# Interface edits in a nanobody modelled against mycoredoxin

Target, mycoredoxin: MSIASIDTYTPAAGSVTMFSTGWCGYCKRLKSQLDAQGIAYTEVNIEEVDGTAELVASVNGGNQTVPTLIFPDGSTATNPSAREVSERIG

Starting nanobody (numbered sequentially, as is the target): EVQLVESGGGVVQPGGSLRLSCAASGFTSRIVPEYWYRQAAGIERELIASISEDGSTNYADSVKGRFTISRDNSENTMYLQMNSLRAEDTGLYYCVKAKEDLGPPPGFTYVWGQGTLVTVSS

The predicted pose of the binder on its target:
Amino acid sequence: MSIASIDTYTPAAGSVTMFSTGWCGYCKRLKSQLDAQGIAYTEVNIEEVDGTAELVASVNGGNQTVPTLIFPDGSTATNPSAREVSERIG
Amino acid sequence: EVQLVESGGGVVQPGGSLRLSCAASGFTSRIVPEYWYRQAAGIERELIASISEDGSTNYADSVKGRFTISRDNSENTMYLQMNSLRAEDTGLYYCVKAKEDLGPPPGFTYVWGQGTLVTVSS
Repeated sequence: MSIASIDTYTPAAGSVTMFSTGWCGYCKRLKSQLDAQGIAYTEVNIEEVDGTAELVASVNGGNQTVPTLIFPDGSTATNPSAREVSERIG
Repeated sequence: EVQLVESGGGVVQPGGSLRLSCAASGFTSRIVPEYWYRQAAGIERELIASISEDGSTNYADSVKGRFTISRDNSENTMYLQMNSLRAEDTGLYYCVKAKEDLGPPPGFTYVWGQGTLVTVSS
């Protein structure tokens, strides 16, 4: 059994992984902005995928905070702007 | 400063009932999904019931028909009515609610209570 890790969810260049929930207004807003800019993302619902809430906590100072993104270089951000996402996926 | 406090746990015989309460304080958001989890000794926490923003409920198969989640928004309190209790229901019961963080950056963070112990003994 593997432990959820940043490496497992680190995306290919040009895309991001977004940890989210289905009800989160901030998550919905960011997805709309990324869609409008044609930015590829993989959404991972932390209520549905075991270990991912804990992974999110590990990069947020112990807090299970959404939305949280992983970029291709393995770095993370909590609720970044769509502009920041665009700049960091290049 | 935010806090969830569970209460209503105790010792009960198989077939008995308990009603758990979860009092919320310090939260800034209004209506968000709320959850009950439980954890038996030595195993992972199990999501057993949820109530969505619009009041729709969902239950784990292990508790369907026996447990009922409800919410009183005017009192900032969530409840779990547990009927027909079994030995397998023994564990710590946690309530969970999202806290809106206005930033920067803004987002939602899950808050967990300390848990209330339910023991179903023969």

All structures and binding outcomes were computed predictions, and none was measured.

## CDR3 and CDR1 near target Asn79 and Tyr26

The first candidate carried P105H in the binder's CDR3 loop, where Pro105 had rested against target Thr78. In predicted binding, this variant far outperformed the starting design. His105 formed a hydrogen bond to the backbone of target Asn79, which a proline side chain cannot do, and this probably contributed to the gain. Binder Glu44 also no longer lay near the like-charged target Asp50. The edit was carried forward.

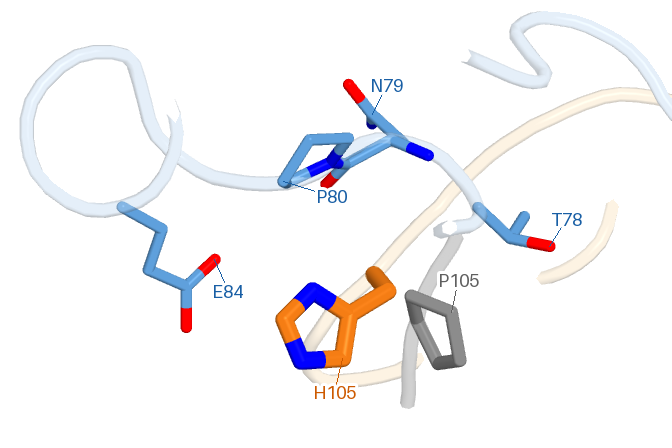
P105H is shown with target Thr78, Asn79, Pro80 and Glu84, with the old side chain in gray, the new one in orange and target residues in blue. Throughout, dashed lines are the polar contacts of just the one model drawn; the text goes by what most predictions agree on, which may be fewer bonds.

F108L replaced a CDR3 phenylalanine that lay against target Trp23, Cys24 and Tyr26 and shared a backbone hydrogen bond with target Val66. Predicted binding after the edit was far worse than that of the best design so far. The variant could not be placed reliably on the target. Leucine is hydrophobic too, but it may have lacked the broad, flat face needed to span these residues.

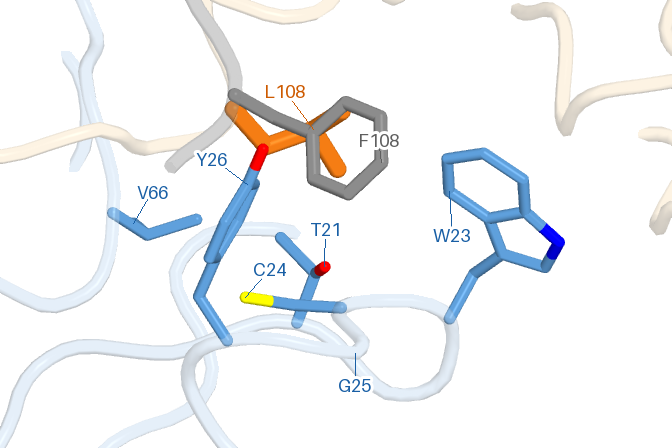
F108L is shown with target Trp23, Cys24, Tyr26 and Val66.

In CDR1, R30V removed an arginine that only grazed target Tyr26. Carrying this edit, the binder was expected to attach less firmly. Val30 made no lasting contact with the target. Elsewhere, binder Thr109 and Tyr110 lost hydrogen bonds to target Thr65 and Gln64, respectively, while binder His105 and Thr109 gained bonds to the target backbone. The cost may therefore have been indirect, through a shift in how CDR3 sat.

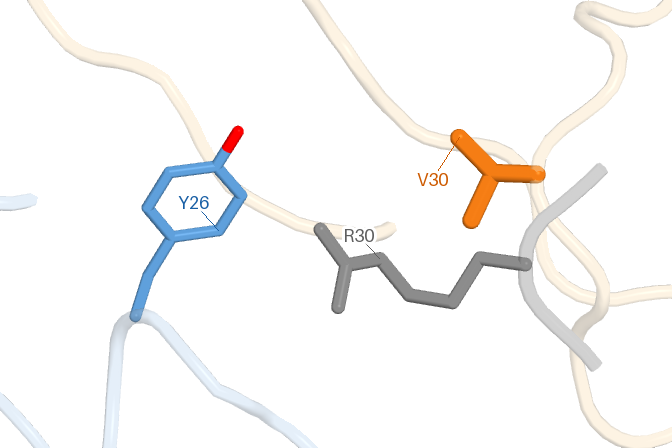
R30V is shown beside target Tyr26.

The next candidate, E100F, altered a CDR3 glutamate that both touched and hydrogen-bonded to target Tyr26. In this binder, the edit sharply reduced predicted binding. No dependable model of the complex emerged. Phenylalanine could in principle stack against a tyrosine, but it cannot replace the carboxylate's hydrogen bond, which was probably the more valuable interaction.

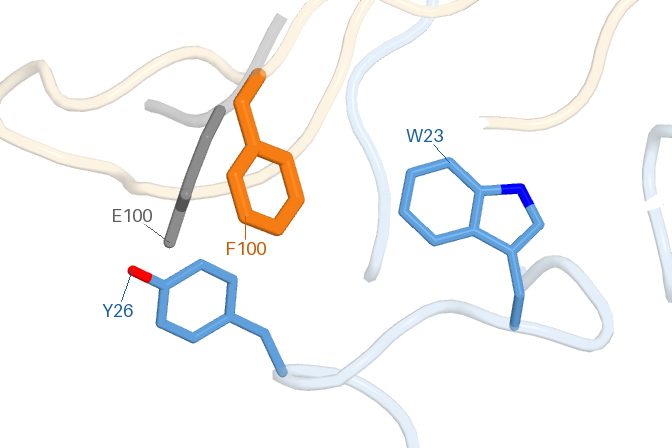
E100F is shown with target Trp23 and Tyr26.

## Around the target's aromatic residues, Trp23 and Tyr26

A98L enlarged a CDR3 alanine that sat against target Trp23. The modelling suggested that the edit greatly hindered recognition of the target. Leu98 still met the tryptophan, but binder Tyr110 lost its own contact with that ring and gained one with target Ile46, and binder Glu44 again approached target Asp50. Leucine may have crowded its neighbour away from the indole.

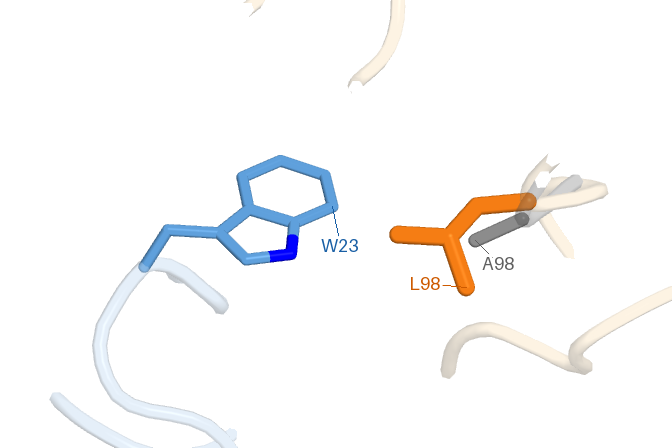
A98L is shown beside target Trp23.

Pro33, in the binder's CDR1, also lay against target Trp23 and was changed by P33W. This variant's computed binding fell far short of the best design so far. Its position on the target was uncertain, so no new contacts could be assigned. A bulky indole plausibly did not fit where the compact proline ring had been, and the loop may also have lost rigidity.

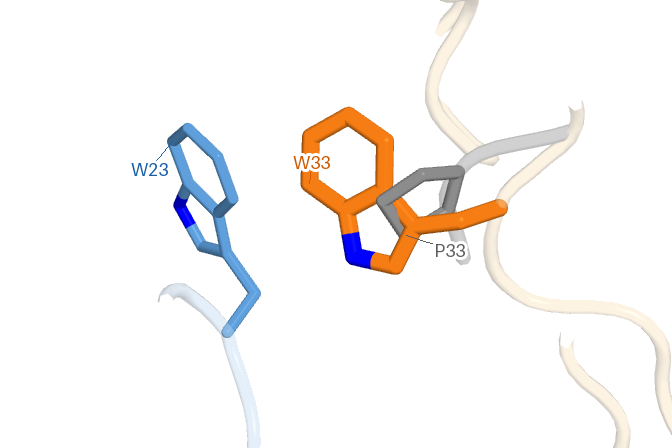
P33W is shown beside target Trp23.

F108T put a small polar residue in place of the binder ring that contacted target Trp23, Cys24 and Tyr26. Binding after the edit was predicted to be much worse than that of the best design so far. The modelling gave no trustworthy bound arrangement. Together with the leucine result, this suggested that the site needed a large aromatic surface.

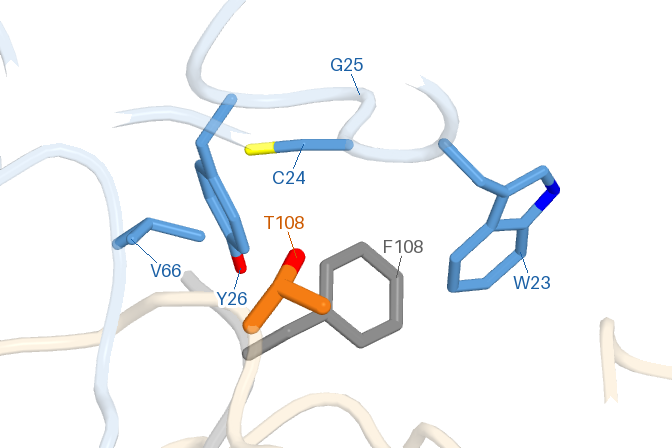
F108T is shown with target Trp23, Cys24, Gly25, Tyr26 and Val66.

G107W added a large side chain at a CDR3 glycine that lightly brushed target Tyr26, Val66 and Pro67. With this edit, the binder was expected to hold the target far less firmly. No well-defined complex was obtained. The loop ran close to the target here and probably left too little room for tryptophan.

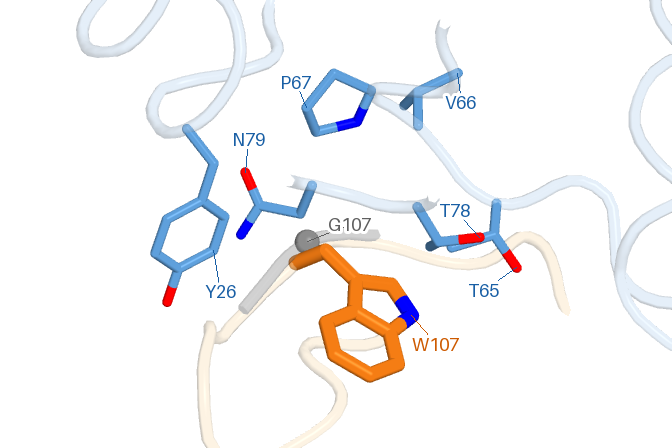
G107W is shown with target Tyr26, Thr65, Val66, Pro67, Thr78 and Asn79.

E100A trimmed the binder glutamate that hydrogen-bonded to target Tyr26 down to a methyl side chain. The edit greatly reduced computed binding, and the variant's placement was unreliable. Because a small and a large nonpolar replacement both fared badly, loss of the polar interaction was a likelier cause than size.

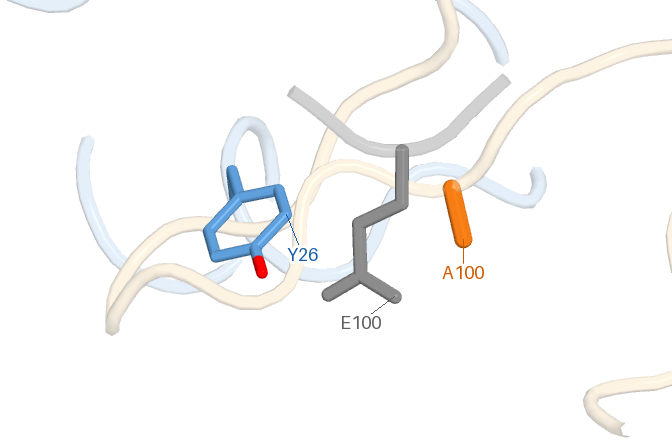
The E100A variant is laid onto the earlier design's pose, beside target Tyr26.

## Loop contacts spanning target Asn79 to Trp23

H105Q exchanged the binder histidine bonded to the backbone of target Asn79 for another polar residue. The modelling suggested that this hindered recognition of the target. Gln105 only skimmed target Thr78 and Asn79, without forming the bond. Glutamine can donate hydrogen bonds, but its flexible chain may have positioned the donor less well than the imidazole ring.

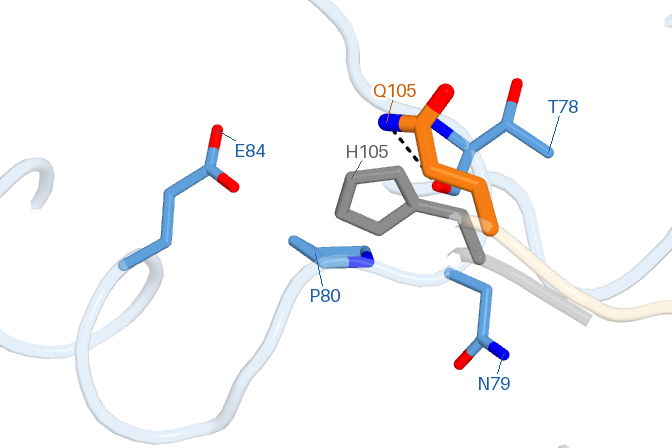
H105Q is shown with target Thr78, Asn79, Pro80 and Glu84.

A98P introduced a proline at the binder alanine that touched target Trp23. In predicted binding, the variant outperformed the best design so far. Pro98 kept the tryptophan contact. Binder His105 and Pro106 lost their hydrogen bonds to target Asn79, and the histidine instead leaned on target Asn79 and Ser81. These contacts did not readily explain the gain, although proline may have steadied the loop or fitted the indole more closely. The edit was kept alongside P105H.

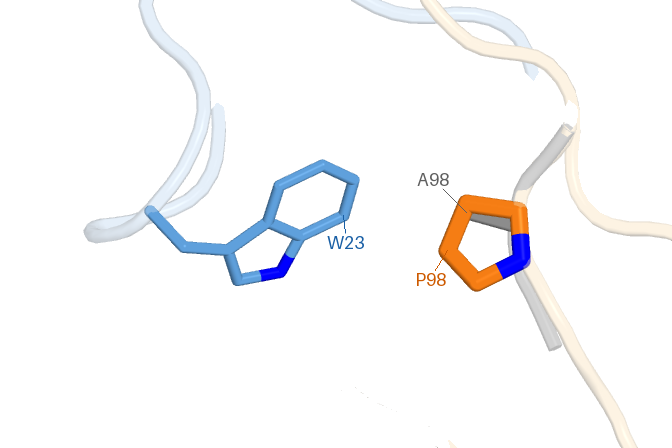
A98P is shown beside target Trp23.

G107N changed the binder glycine that, in this background, made only faint contact with target Tyr26, Val66, Pro67 and Asn79. Predicted binding after the edit was better than that of the best design so far. Asn107 settled against target Thr65 and Thr78. Binder His105 and Pro106 regained their hydrogen bonds to target Asn79, while binder Phe108 lost contact with target Cys24. A modest side chain may have filled spare room or restrained the flexible loop. The edit was carried forward with P105H and A98P.

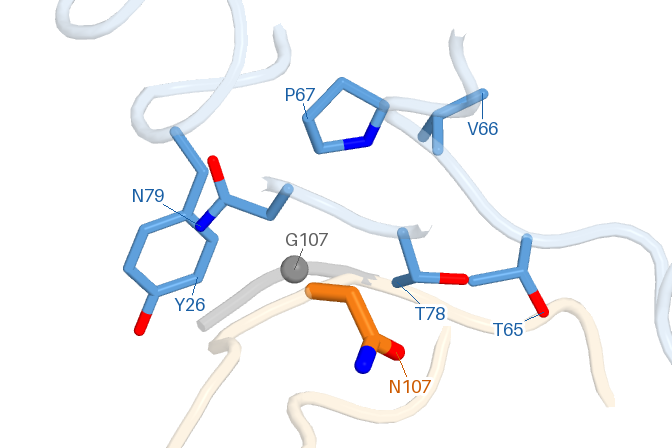
G107N is shown with target Tyr26, Thr65, Val66, Pro67, Thr78 and Asn79.

In CDR1, Y35I replaced a tyrosine that hydrogen-bonded to target Trp23 and Glu47 and also lay against that glutamate. Carrying the edit, the binder was expected to attach much less firmly. Ile35 scarcely reached target Glu47 and made neither bond. The likely reason was that isoleucine lacks both the length and the hydroxyl group of tyrosine.

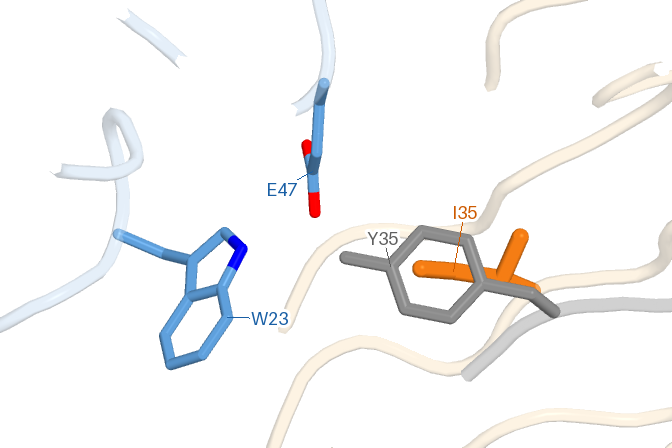
Y35I is shown with target Trp23 and Glu47.

P98I substituted isoleucine for the binder proline next to target Trp23. In this binder, the edit left predicted binding about the same, and proline was retained. Ile98 maintained the tryptophan contact, and binder Phe108 again touched target Cys24. Since isoleucine was tolerated where the equally large leucine had not been, shape may have mattered more than volume, although the two were tested in different backgrounds.

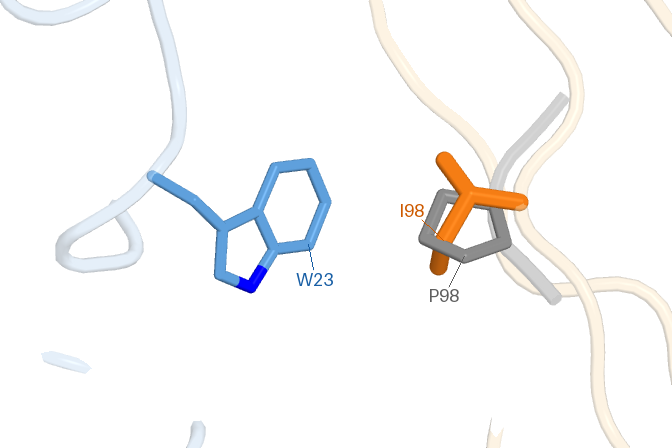
P98I is shown beside target Trp23.

## The middle of CDR3 and the CDR1 flank

P106W altered a CDR3 proline that rested on target Tyr26 and whose backbone hydrogen-bonded to target Asn79. The modelling suggested that the edit severely hindered recognition of the target. The bound arrangement could not be established. Tryptophan may have been too large for the space, or removing proline may have changed the turn of the loop.

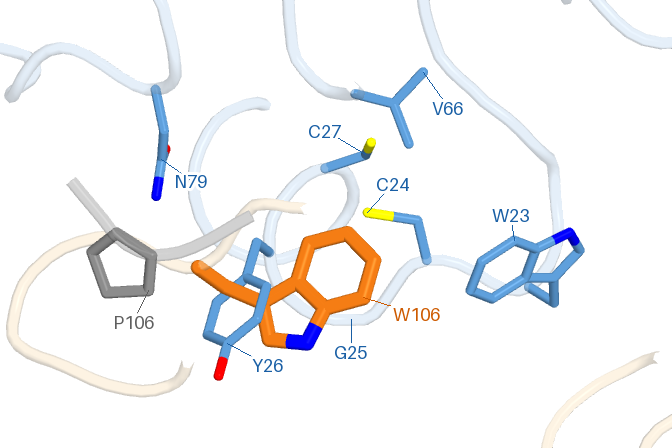
The P106W variant is laid onto the earlier design's pose, near target residues including Trp23, Tyr26, Val66 and Asn79.

N107A shortened the binder asparagine that lay against target Thr65 and Thr78. The variant's predicted binding roughly paralleled that of the best design so far, and asparagine stayed. Ala107 made only glancing contacts with target Tyr26, Thr65, Val66, Pro67 and Thr78. The earlier gain at this position thus probably owed more to replacing glycine with a small residue than to the amide itself.

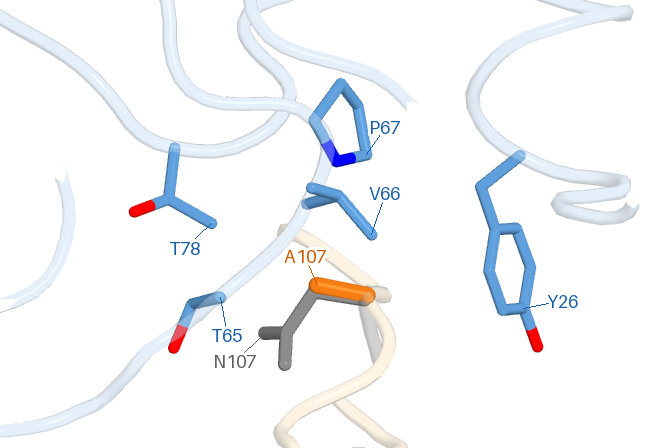
N107A is shown with target Tyr26, Thr65, Val66, Pro67 and Thr78.

V32L lengthened a CDR1 valine that had no consistent contact with the target. Computed binding after the edit was about on par with that of the best design so far, and the edit was not kept. Leu32 reached target Trp23, and binder Phe108 touched target Cys24. The added contact may have been worth little because other binder residues already surrounded the tryptophan.

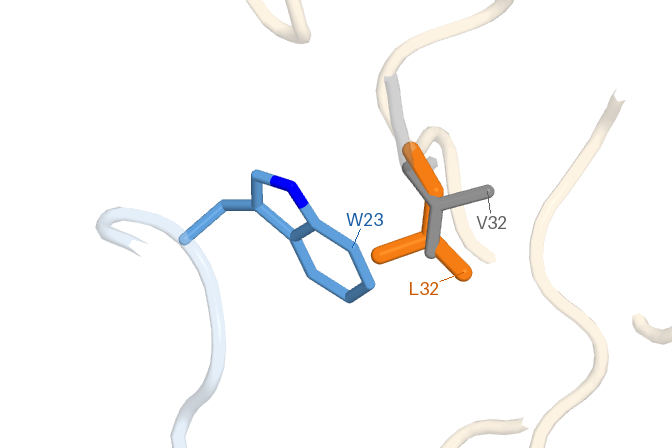
V32L is shown beside target Trp23.

H105Y placed a larger ring at the binder histidine that hydrogen-bonded to the backbone of target Asn79. With this edit, the binder was predicted to attach far less firmly. The candidate yielded no reliable complex. Tyrosine carries its polar group farther out than histidine does, so it may have overshot the target backbone or crowded the site.

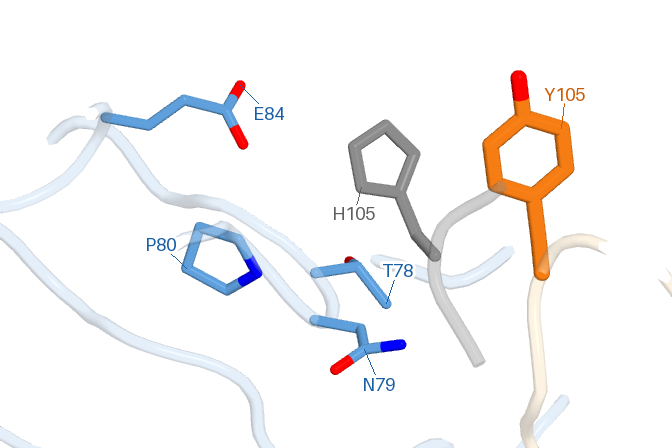
H105Y is shown with target Thr78, Asn79, Pro80 and Glu84.

## The whole interface

The best design overall combined A98P, P105H and G107N, and its predicted binding was far better than that of the starting nanobody.

Its sequence was: EVQLVESGGGVVQPGGSLRLSCAASGFTSRIVPEYWYRQAAGIERELIASISEDGSTNYADSVKGRFTISRDNSENTMYLQMNSLRAEDTGLYYCVKPKEDLGPHPNFTYVWGQGTLVTVSS

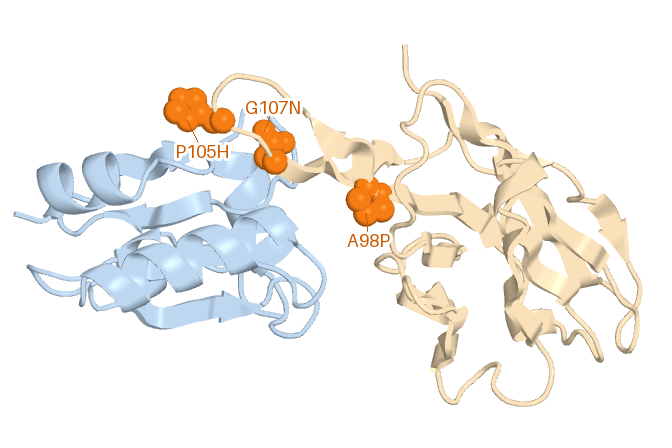
The final complex is shown with the target in pale blue, the binder in pale orange and the side chains that differ from the start as orange spheres.

The predictions favored a binder that fitted closely around target Trp23 and Tyr26. This meant an aromatic Phe108 touching both, flanked by compact prolines at binder positions 33 and 106. They also favored polar partners in specific places: binder Tyr35 for target Trp23 and Glu47, binder Glu100 for target Tyr26, and binder His105 for the backbone of target Asn79. Proline or isoleucine suited binder position 98, and asparagine or alanine suited position 107. Binder Thr109, Tyr110 and Trp112 added hydrogen bonds among target Glu47, Gln64 and Thr65, but their importance was not tested by any edit.

The predictions disfavored tryptophan at binder positions 33, 106 and 107, leucine at 98, and proline, glutamine or tyrosine at 105. They likewise disfavored removing the ring at 108 or the hydrogen-bonding groups at 35 and 100. Contacts alone were an incomplete guide: replacing the binder's marginal Arg30 with valine lowered predicted binding, whereas a new hydrophobic contact at position 32 left it about the same.